Antibody Design Against a DUF427 Domain Protein

The target is a DUF427 domain-containing protein from Methylobacteriaceae: MAADGRTLKVVHRASGTVLAEGPTGWGMTRFDGGIYIRRRHLVGGTFSVGIVPGLCVYKGFYLSLDYTPPDGPVERALGWIYVVPNPLLPFIWYRVAVPKDHPALDCIA

The starting antibody Fv, numbered sequentially along each chain: VH: EVQLQQSGPELVKPGASVKMSCKASGYTFTVITMHWVKQKPGQGLEWIGYIIPRSGDTKYNEKFKGKATLTSDKSSSTAYMELSSLTSEDSAVYYCARGRPFAYWGQGTLVTVSA VL: DIVMTQSPATLSVTPGDRVSLSCRASQSVGTTFHWYRQKSHESPRLLIKYANTLESGIPSRFSGSGSGSDFTLSINSVEPEDVGVYYCQNGFSTPITFGSGTKLEIK

This is the structural model for those sequences.
């Protein structure tokens, strides 16, 4: 969670698209198996809100997100967004999140 | 129209270095990775690595770590590859290719290492 | 590293023949798998992306099939301009790897 001065980059493997890029810390927060990304650090492609909700008793209530690269296959349920988040975890609030370890992604620090 | 224009052929001596370029046009250079591929005469294709032009970060095939150095210049939309400590094994055509799948390739840069 | 094994190494055919080129991955690549053709003195050209999707501008006589680890490129009626070397590609994981190629030639 603390800033370490490094830039975190997330690349969509199948398309080579830079999905997100930003400073590790507040902007790009690694937490509990996810990377929580401020909107300003999203680069290529788009996320669509899925209808399927989920609940983490610690982090709150979330919706799944599908990722559509500019040129390549849709990655269904690649990410999530906490829409009723734990108020004590401000770095997850309404942020696009992706898994730190996923076959469709290259995460580079 | 997406185009990748590579620099011209190089004839170099063993032990020297060479730096080649790949100028991109027709798309937003910073949104997608740029890859480099080696092909020795009459042989198959080997992936060298990619660069993320926005950050300058790279990922290399382990086989080419220490041999190839990838850089880019966002202001000119140009990716570069430098090959160091050249030997006859480095004689090949080198391609740049945008993102993946590789729908767009440069025309190739021929490097010939000769005493 | 995912090893891509192509067969046959060389395929000699007569125009009009139906041909199939095979590629096997040492590990599953799902459908993130691509085919290229390289003509003499040219850059490779993408033919089939994501195992079975024809790239824009590629004639409909080309088709791809397979998923996981076994893939096939088919040409239902070979034409003289189809000569060249065909490469399969792991697009799933780094390092990105290619097969050794299948050379298609006219008898």
């Amino acid at each position: 969670m603390a800033a370490d001065g490094r830039t975190l980059k997330v690349v969509h493997r199948a398309s080579g698209t830079v999905l997100a890029e930003g400073p590790t810390g507040w902007g790009m927060t690694r937490f509990d198996g996810g990377i929580y990304i401020r909107r300003r650090h999203l680069v290529g492609g788009t996320f669509s809100v899925g209808i399927v909700p989920g609940l983490c008793v610690y982090k709150g209530f979330y919706l799944s997100l599908d990722y559509t690269p500019p040129d390549g296959p849709v990655e269904r349920a690649l990410g999530w967004i906490y829409v009723v988040p734990n108020p004590l975890l401000p770095f997850i609030w309404y942020r696009v999140a992706v898994p730190k370890d996923h076959p469709a992604l290259d995460c580079i620090a | 129209e997406v185009q990748l224009q590579q620099s011209g052929p190089e004839l170099v001596k063993p032990g020297a270095s060479v730096k080649m370029s790949c100028k991109a046009s027709g798309y937003t250079f910073t949104v997608i990775t740029m890859h480099w591929v080696k092909q020795k005469p009459g042989q198959g294709l080997e992936w060298i690595g990619y660069i993320i032009p926005r950050s300058g970060d790279t990922k290399y095939n382990e086989k080419f770590k220490g041999k190839a150095t990838l850089t880019s210049d966002k202001s000119s939309s140009t990716a570069y590859m430098e090959l160091s400590s050249l030997t006859s094994e480095d004689s090949a055509v080198y391609y740049c290719a945008r993102g993946r799948p590789f729908a767009y390739w440069g025309q190739g840069t021929l490097v010939t290492v000769s005493a | 590293d995912i090893v891509m094994t192509q067969s046959p190494a060389t395929l000699s055919v007569t125009p009009g023949d139906r041909v199939s080129l095979s590629c096997r991955a040492s590990q599953s690549v799902g459908t993130t798998f691509h085919w290229y053709r390289q003509k003499s003195h040219e850059s490779p050209r993408l033919l089939i992306k994501y195992a079975n999707t024809l790239e824009s501008g590629i004639p409909s006589r080309f088709s791809g099939s397979g998923s996981g680890s076994d893939f096939t490129l088919s040409i239902n009626s070979v034409e003289p301009e189809d000569v060249g070397v065909y490469y399969c590609q792991n697009g799933f994981s780094t390092p990105i790897t290619f097969g050794s190629g299948t050379k298609l030639e006219i008898k």

Every structure and outcome here is a prediction, and none rests on measured binding.

Q: What do heavy-chain R98M and light-chain F92Y/S93Y do to the starting antibody?

A: They are expected to hurt. CDR-H3 gives up a positive charge and CDR-L3 gains aromatic bulk. Neither antibody settles into a trustworthy pose, so contacts cannot explain the result. The start remains the current lead.

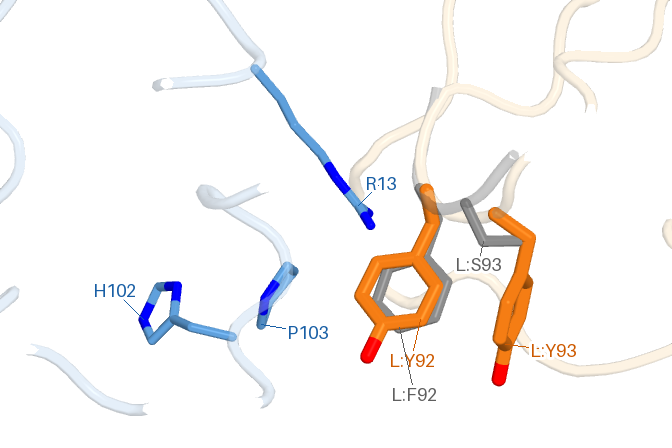
Light-chain F92Y/S93Y near target R13, H102 and P103, with the old binder laid onto the new pose, old side chains gray, new ones orange and target residues blue. Throughout, dashed lines are the polar contacts of just the one model drawn; a bond that most other predictions lack is treated as absent in the text.

Q: How about heavy-chain V31F/G99A with light-chain T32A?

A: This design is inferior by the score. It adds a ring to CDR-H1, replaces a flexible glycine in CDR-H3 and removes a hydroxyl from CDR-L1. Its placement on the target stays uncertain, and the swaps are dropped.

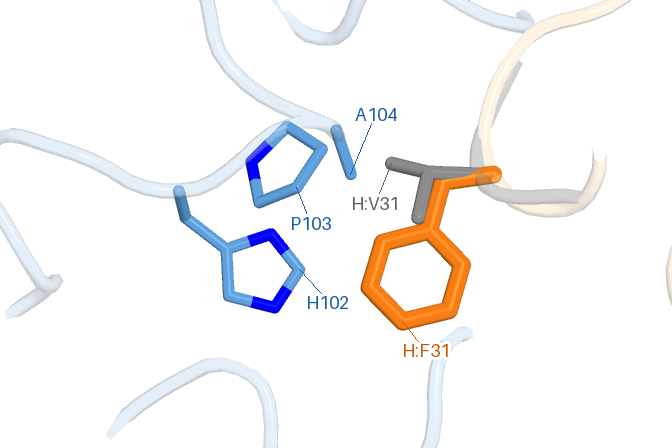
Heavy-chain V31F near target H102, P103 and A104, with the old binder laid onto the new pose.

Q: What happens with light-chain T32I/Y50W/G91Y?

A: The combination is expected to hurt. Each light-chain CDR receives a larger, more hydrophobic side chain, yet no dependable docking emerges. The current lead stands.

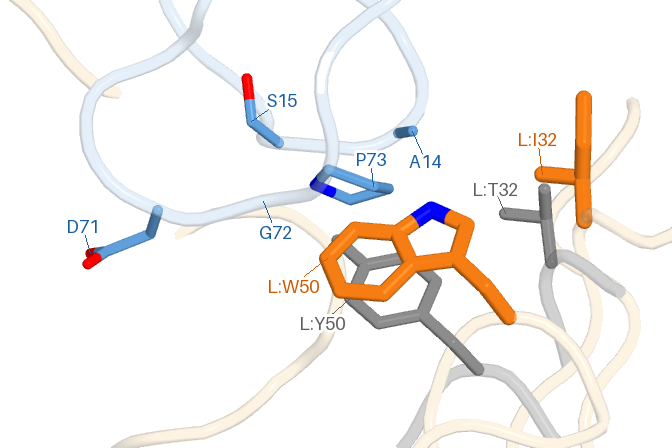
Light-chain T32I/Y50W with target A14, S15, D71, G72 and P73.

Q: Suppose the swaps are heavy-chain T30F/S55K?

A: The score is about level. A ring in CDR-H1 and a positive charge in CDR-H2 leave the pose unresolved, and neither is kept.

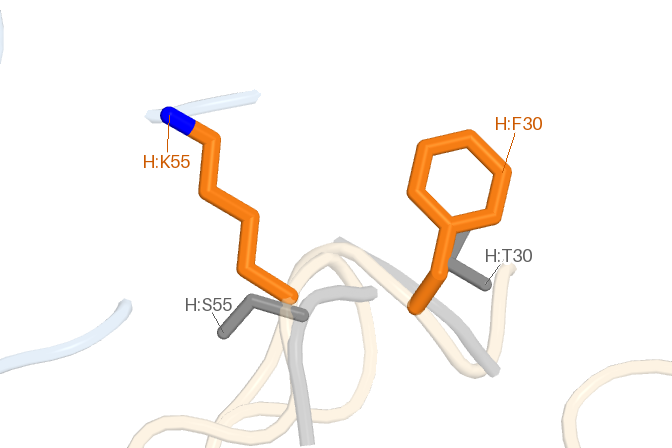
Heavy-chain T30F/S55K, with the old binder laid onto the new pose and no target residue close enough to draw.

Q: What comes of heavy-chain R54I with light-chain F92E?

A: The pair is inferior by the score and is set aside. CDR-H2 loses a positive charge, while CDR-L3 trades a ring for an acid. Without a reliable pose, the cause is unclear.

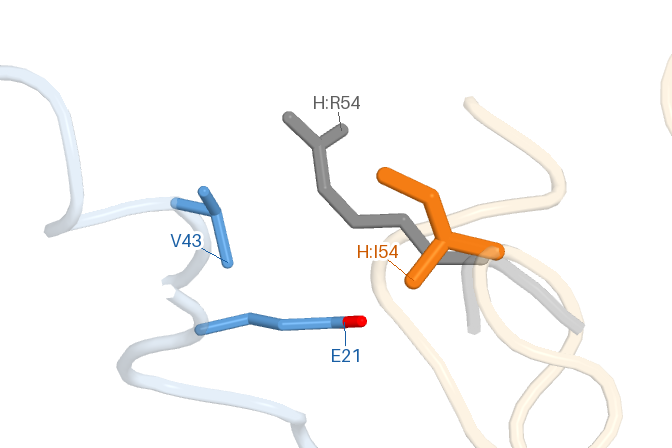
Heavy-chain R54I with target E21 and V43.

Q: How does heavy-chain V31I/I52L/G99D fare?

A: It is expected to make little difference. The swaps in CDR-H1 and CDR-H2 are conservative, and the third puts an acid in CDR-H3. The binding position is still undetermined, and the start stays the current lead.

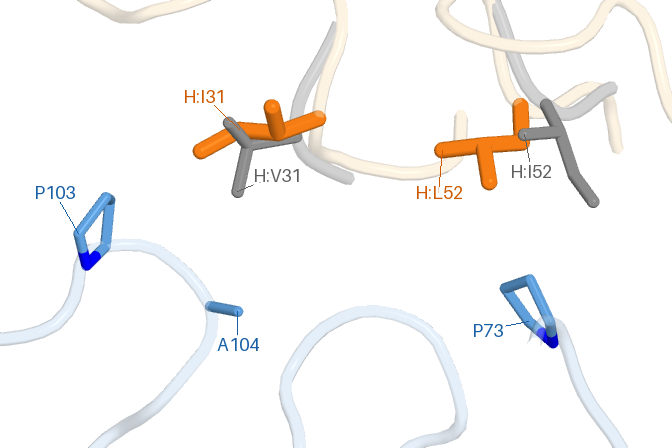
Heavy-chain V31I/I52L near target P73, P103 and A104, with the old binder laid onto the new pose.

Q: And heavy-chain R98V/R100E with light-chain Y50I?

A: These swaps are expected to hurt, and they are discarded. CDR-H3 loses both arginines and turns acidic, while CDR-L2 loses a ring. There is no credible interface in which to trace the effect.

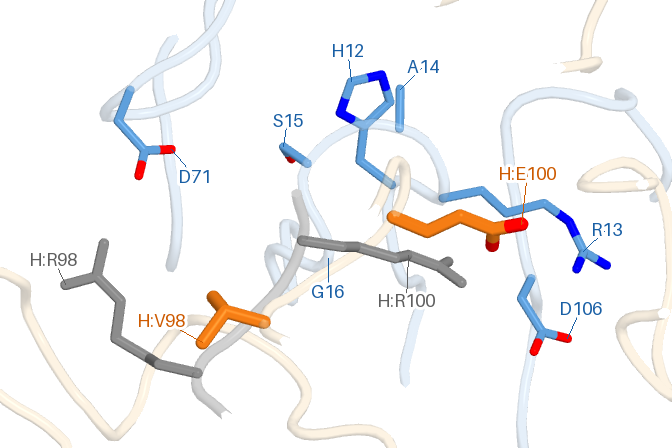
Heavy-chain R98V/R100E with the target stretch from H12 to G16, plus D71 and D106.

Q: What does heavy-chain T33Y/R100Y/P101M bring?

A: By the score, it is inferior to the current lead, which stays. Tyrosines enter CDR-H1 and CDR-H3, and the latter also loses a constraining proline. Although tyrosine is common in antibody binding sites, these additions yield no settled pose.

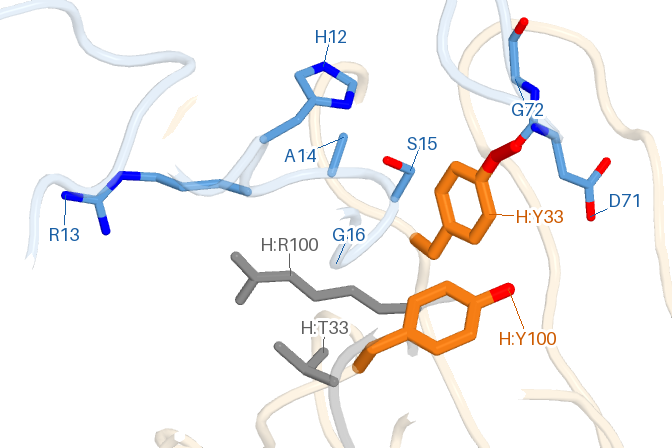
Heavy-chain T33Y/R100Y with the target stretch from H12 to G16, plus D71 and G72.

Q: What about heavy-chain K59R with light-chain G91Q?

A: Together they are expected to hurt. The first preserves a charge in CDR-H2, and the second adds a polar side chain in CDR-L3. The docking is too uncertain to show why they lose, and neither goes forward.

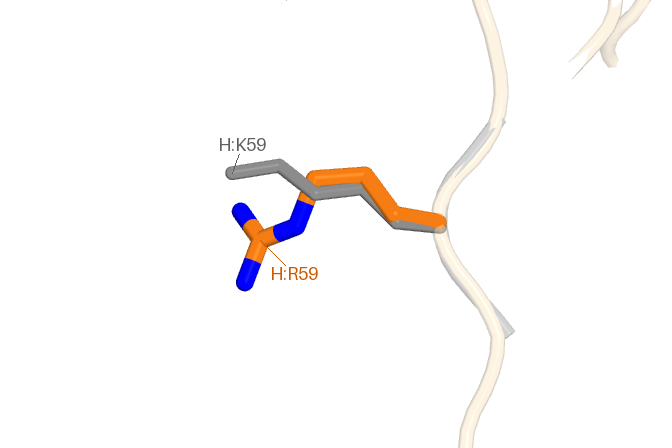
Heavy-chain K59R, with the old binder laid onto the new pose and no target residue close enough to draw.

Q: Where does heavy-chain R54N/S55W land?

A: It is inferior by the score. CDR-H2 sheds a charge and gains a large ring next door, again without a firm placement. The start is still the current lead.

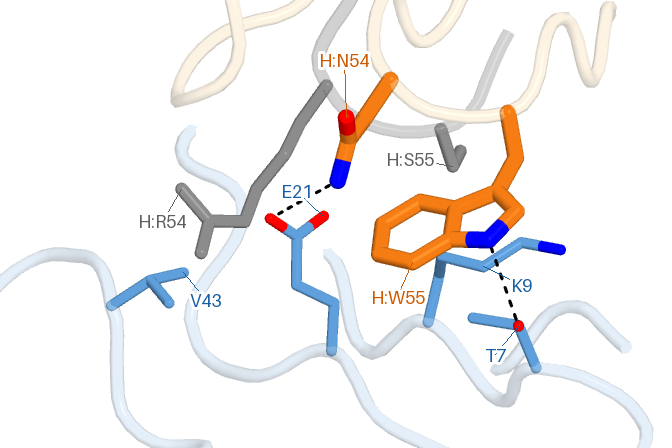
Heavy-chain R54N/S55W with target T7, K9, E21 and V43.

Q: What follows from heavy-chain T33E with light-chain T31N/T32I?

A: This design is superior by the score and becomes the current lead. Where the start had no dependable contacts, an interface now appears. Heavy-chain E33, in CDR-H1, rests against target strand residues V11 and G16 and forms a backbone-to-backbone hydrogen bond with G16. In CDR-L1, light-chain I32 lies against target A14, a plausible nonpolar match, while light-chain N31 makes no lasting contact.

No swap can take sole credit. Light-chain T32I also appeared in an earlier losing design, so it does not guarantee a gain.

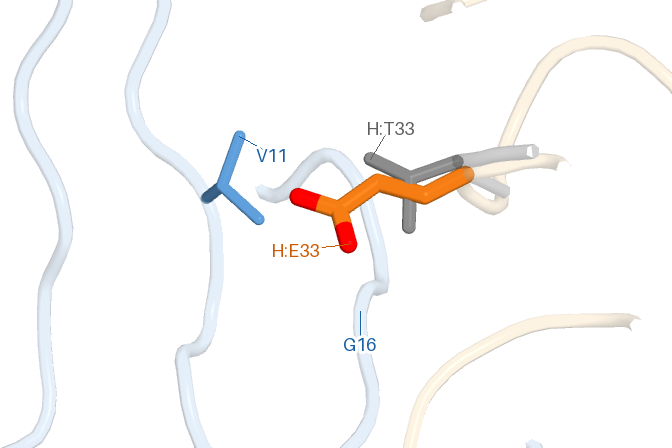
Heavy-chain T33E with target V11 and G16.

Q: What is the effect of heavy-chain I52L with light-chain E55Q?

A: The pair is expected to help greatly, and this design is now the current lead. In CDR-H2, heavy-chain I52 only grazed target V11, V18 and I108, whereas leucine sits firmly against V11. Moving the side chain's branch point outward may suit this hydrophobic strand surface. Light-chain 55, in CDR-L2, loses its charge but has no stable target contact either way.

Heavy-chain S55 gives up a hydrogen bond to target E21 and leans on target K9, where heavy-chain D57 stops packing. Light-chain F92 loses its backbone hydrogen bond to target R13. These mixed changes do not fully explain so large a gain, and I52L was earlier part of a neutral design, so context may matter.

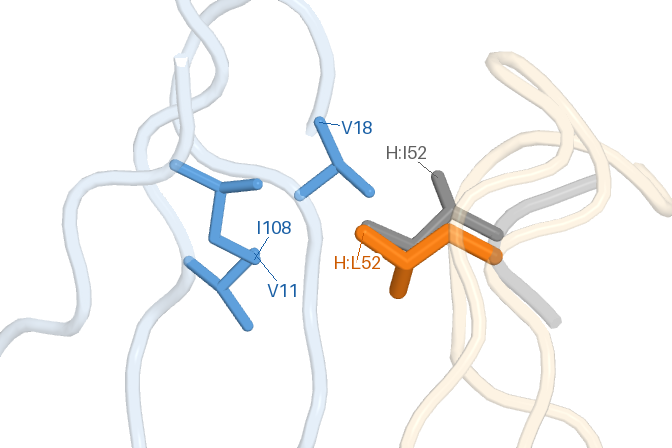
Heavy-chain I52L with target V11, V18 and I108.

Q: How do heavy-chain V31W and light-chain I32M/Y50H perform?

A: The result is superior by the score, and all three swaps join the current lead. Heavy-chain 31 keeps its backbone hydrogen bond with target V18, and the tryptophan now also covers target V43, G44 and P70. A broad ring plausibly suits these loops, where glycine leaves room and valine and proline offer nonpolar surface.

Light-chain M32 reaches target R13 as well as A14, perhaps because methionine is longer and more flexible than isoleucine. Light-chain H50 preserves the tyrosine's hydrogen bond to the target A14 backbone and its contact with P73, but no longer packs against A14 or G72. Light-chain F92 regains its bond to target R13. The gain belongs to the set.

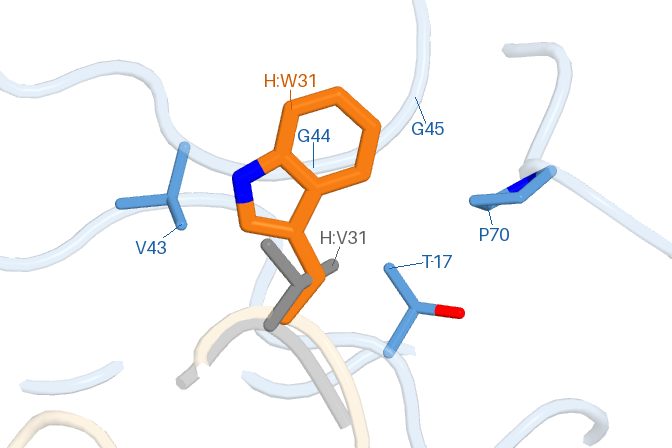
Heavy-chain V31W with target T17, V43, G44, G45 and P70.

Q: What do we get from heavy-chain R98M/R100N with light-chain K49Y?

A: The design is far inferior by the score, and its pose becomes unreliable. In the current lead, heavy-chain R98 forms a salt bridge with target D71. Heavy-chain R100 forms one with target D106 and hydrogen-bonds to the backbone of R13 and S15. Light-chain K49, in the framework, only brushes target D71. Stripping positive charge from beside these acids is a likely cause, and the swaps are rejected.

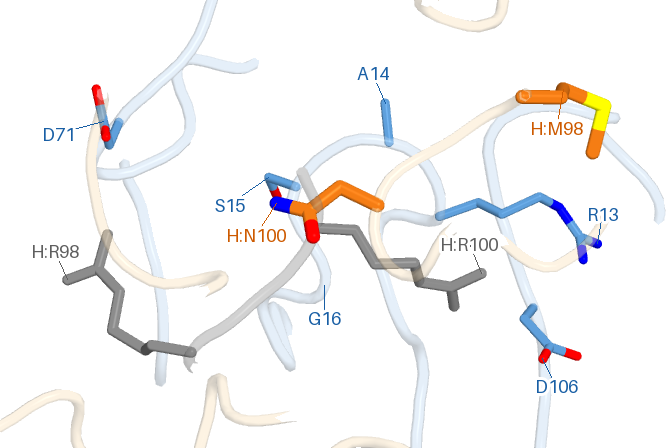
Heavy-chain R98M/R100N with the target stretch from R13 to G16, plus D71 and D106.

Q: Now, what of heavy-chain T30Y/L52F/R54F?

A: It is expected to hurt badly, and no convincing pose survives. Before the swaps, heavy-chain T30 lightly touches target V18 and V43, and heavy-chain L52 rests on target V11. Heavy-chain R54 lies against target V43 and E21 and makes a salt bridge with the latter. Phenylalanine cannot replace that charge pairing, and the new rings may crowd the surface. The current lead is retained.

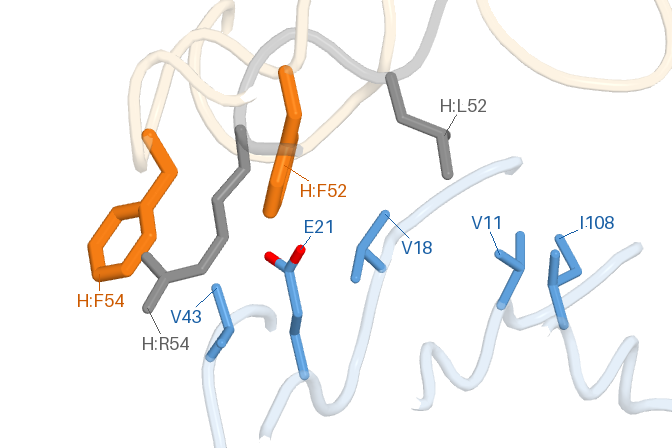
Heavy-chain L52F/R54F with target V11, V18, E21, V43 and I108.

Q: What results from heavy-chain R98H/P101K with light-chain K49D?

A: By the score, this design is far inferior, and it is dropped. The docking becomes uncertain. Histidine is shorter than arginine and mostly neutral, so it is a poor substitute in the salt bridge from heavy-chain 98 to target D71. Light-chain K49D may put a repelling acid near that same aspartate. Heavy-chain P101 had only marginal contact with target A14, but may have been shaping CDR-H3.

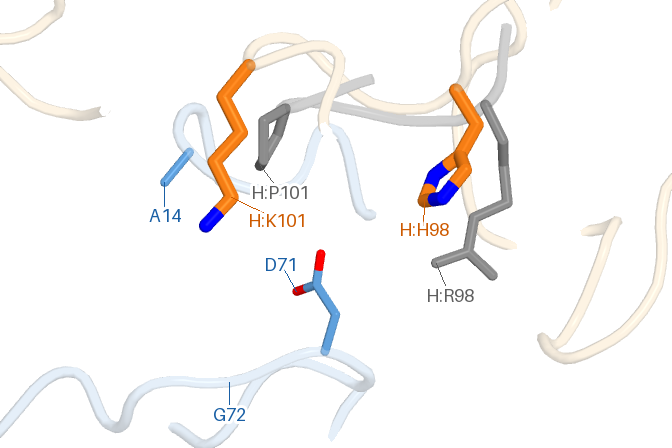
Heavy-chain R98H/P101K with target A14, D71 and G72.

Q: How does heavy-chain E33T/R100N compare?

A: It is expected to hurt, so the current lead stays. Heavy-chain T33 keeps the backbone bond with target G16 and adds a hydrogen bond to that residue's backbone, but loses the glutamate's packing. Heavy-chain N100 bonds backbone to backbone with target G16, giving up the arginine's links to R13, S15 and D106.

Elsewhere on the heavy chain, L52 shifts from target V11 to K9 and V18, R54 loses its salt bridge with target E21, S55 leaves target K9, and W31 gains a hydrogen bond to the target V43 backbone. The new bonds apparently do not repay the lost charge pairs. Since a pose persists here, R100N by itself probably does not account for the collapse seen when it came with heavy-chain R98M and light-chain K49Y.

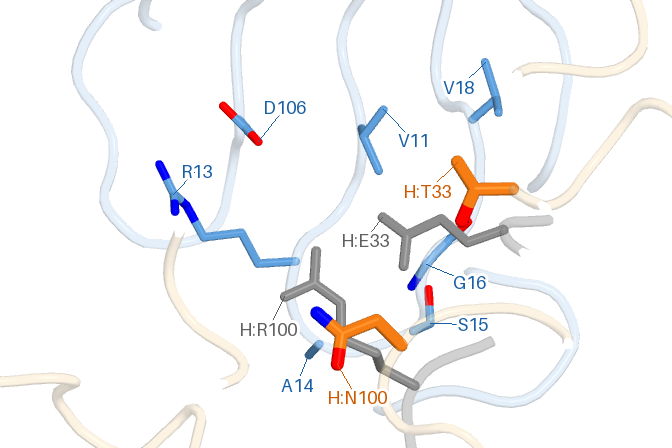
Heavy-chain E33T/R100N with target V11, R13 to G16, V18 and D106.

The best design overall carries heavy-chain V31W/T33E/I52L and light-chain T31N/T32M/Y50H/E55Q. It is far superior to the start by the score, and its predicted interface is confident.

Its sequence is: VH: EVQLQQSGPELVKPGASVKMSCKASGYTFTWIEMHWVKQKPGQGLEWIGYILPRSGDTKYNEKFKGKATLTSDKSSSTAYMELSSLTSEDSAVYYCARGRPFAYWGQGTLVTVSA VL: DIVMTQSPATLSVTPGDRVSLSCRASQSVGNMFHWYRQKSHESPRLLIKHANTLQSGIPSRFSGSGSGSDFTLSINSVEPEDVGVYYCQNGFSTPITFGSGTKLEIK

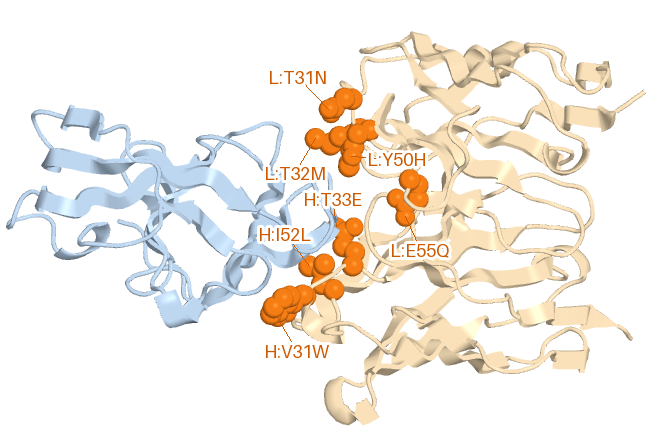
The whole final complex, with the target pale blue, the binder pale orange and side chains that differ from the start as orange spheres.

What does this target want from a binder? The predictions favor complementary charges: heavy-chain arginines at 54, 98 and 100 for target E21, D71 and D106, and heavy-chain D57 for target K9. They also favor hydrogen bonds to the target backbone from R13 to V18, supplied by heavy-chain 31, 33 and 100 and light-chain H50 and F92.

Around these, the favored packing comes from a broad aromatic at heavy-chain 31 over target V43, G44 and P70, glutamate at heavy-chain 33 against target G16, and leucine at heavy-chain 52 on target V11. A flexible hydrophobic side chain at light-chain 32 suits target R13 and A14, and a ring at light-chain 50 meets target P73.

The predictions argue against removing those arginines, since every design that does so loses ground, and more tentatively against an acid near target D71 or several new rings around heavy-chain 52. Because the swaps always come in groups, each single-position preference remains an inference.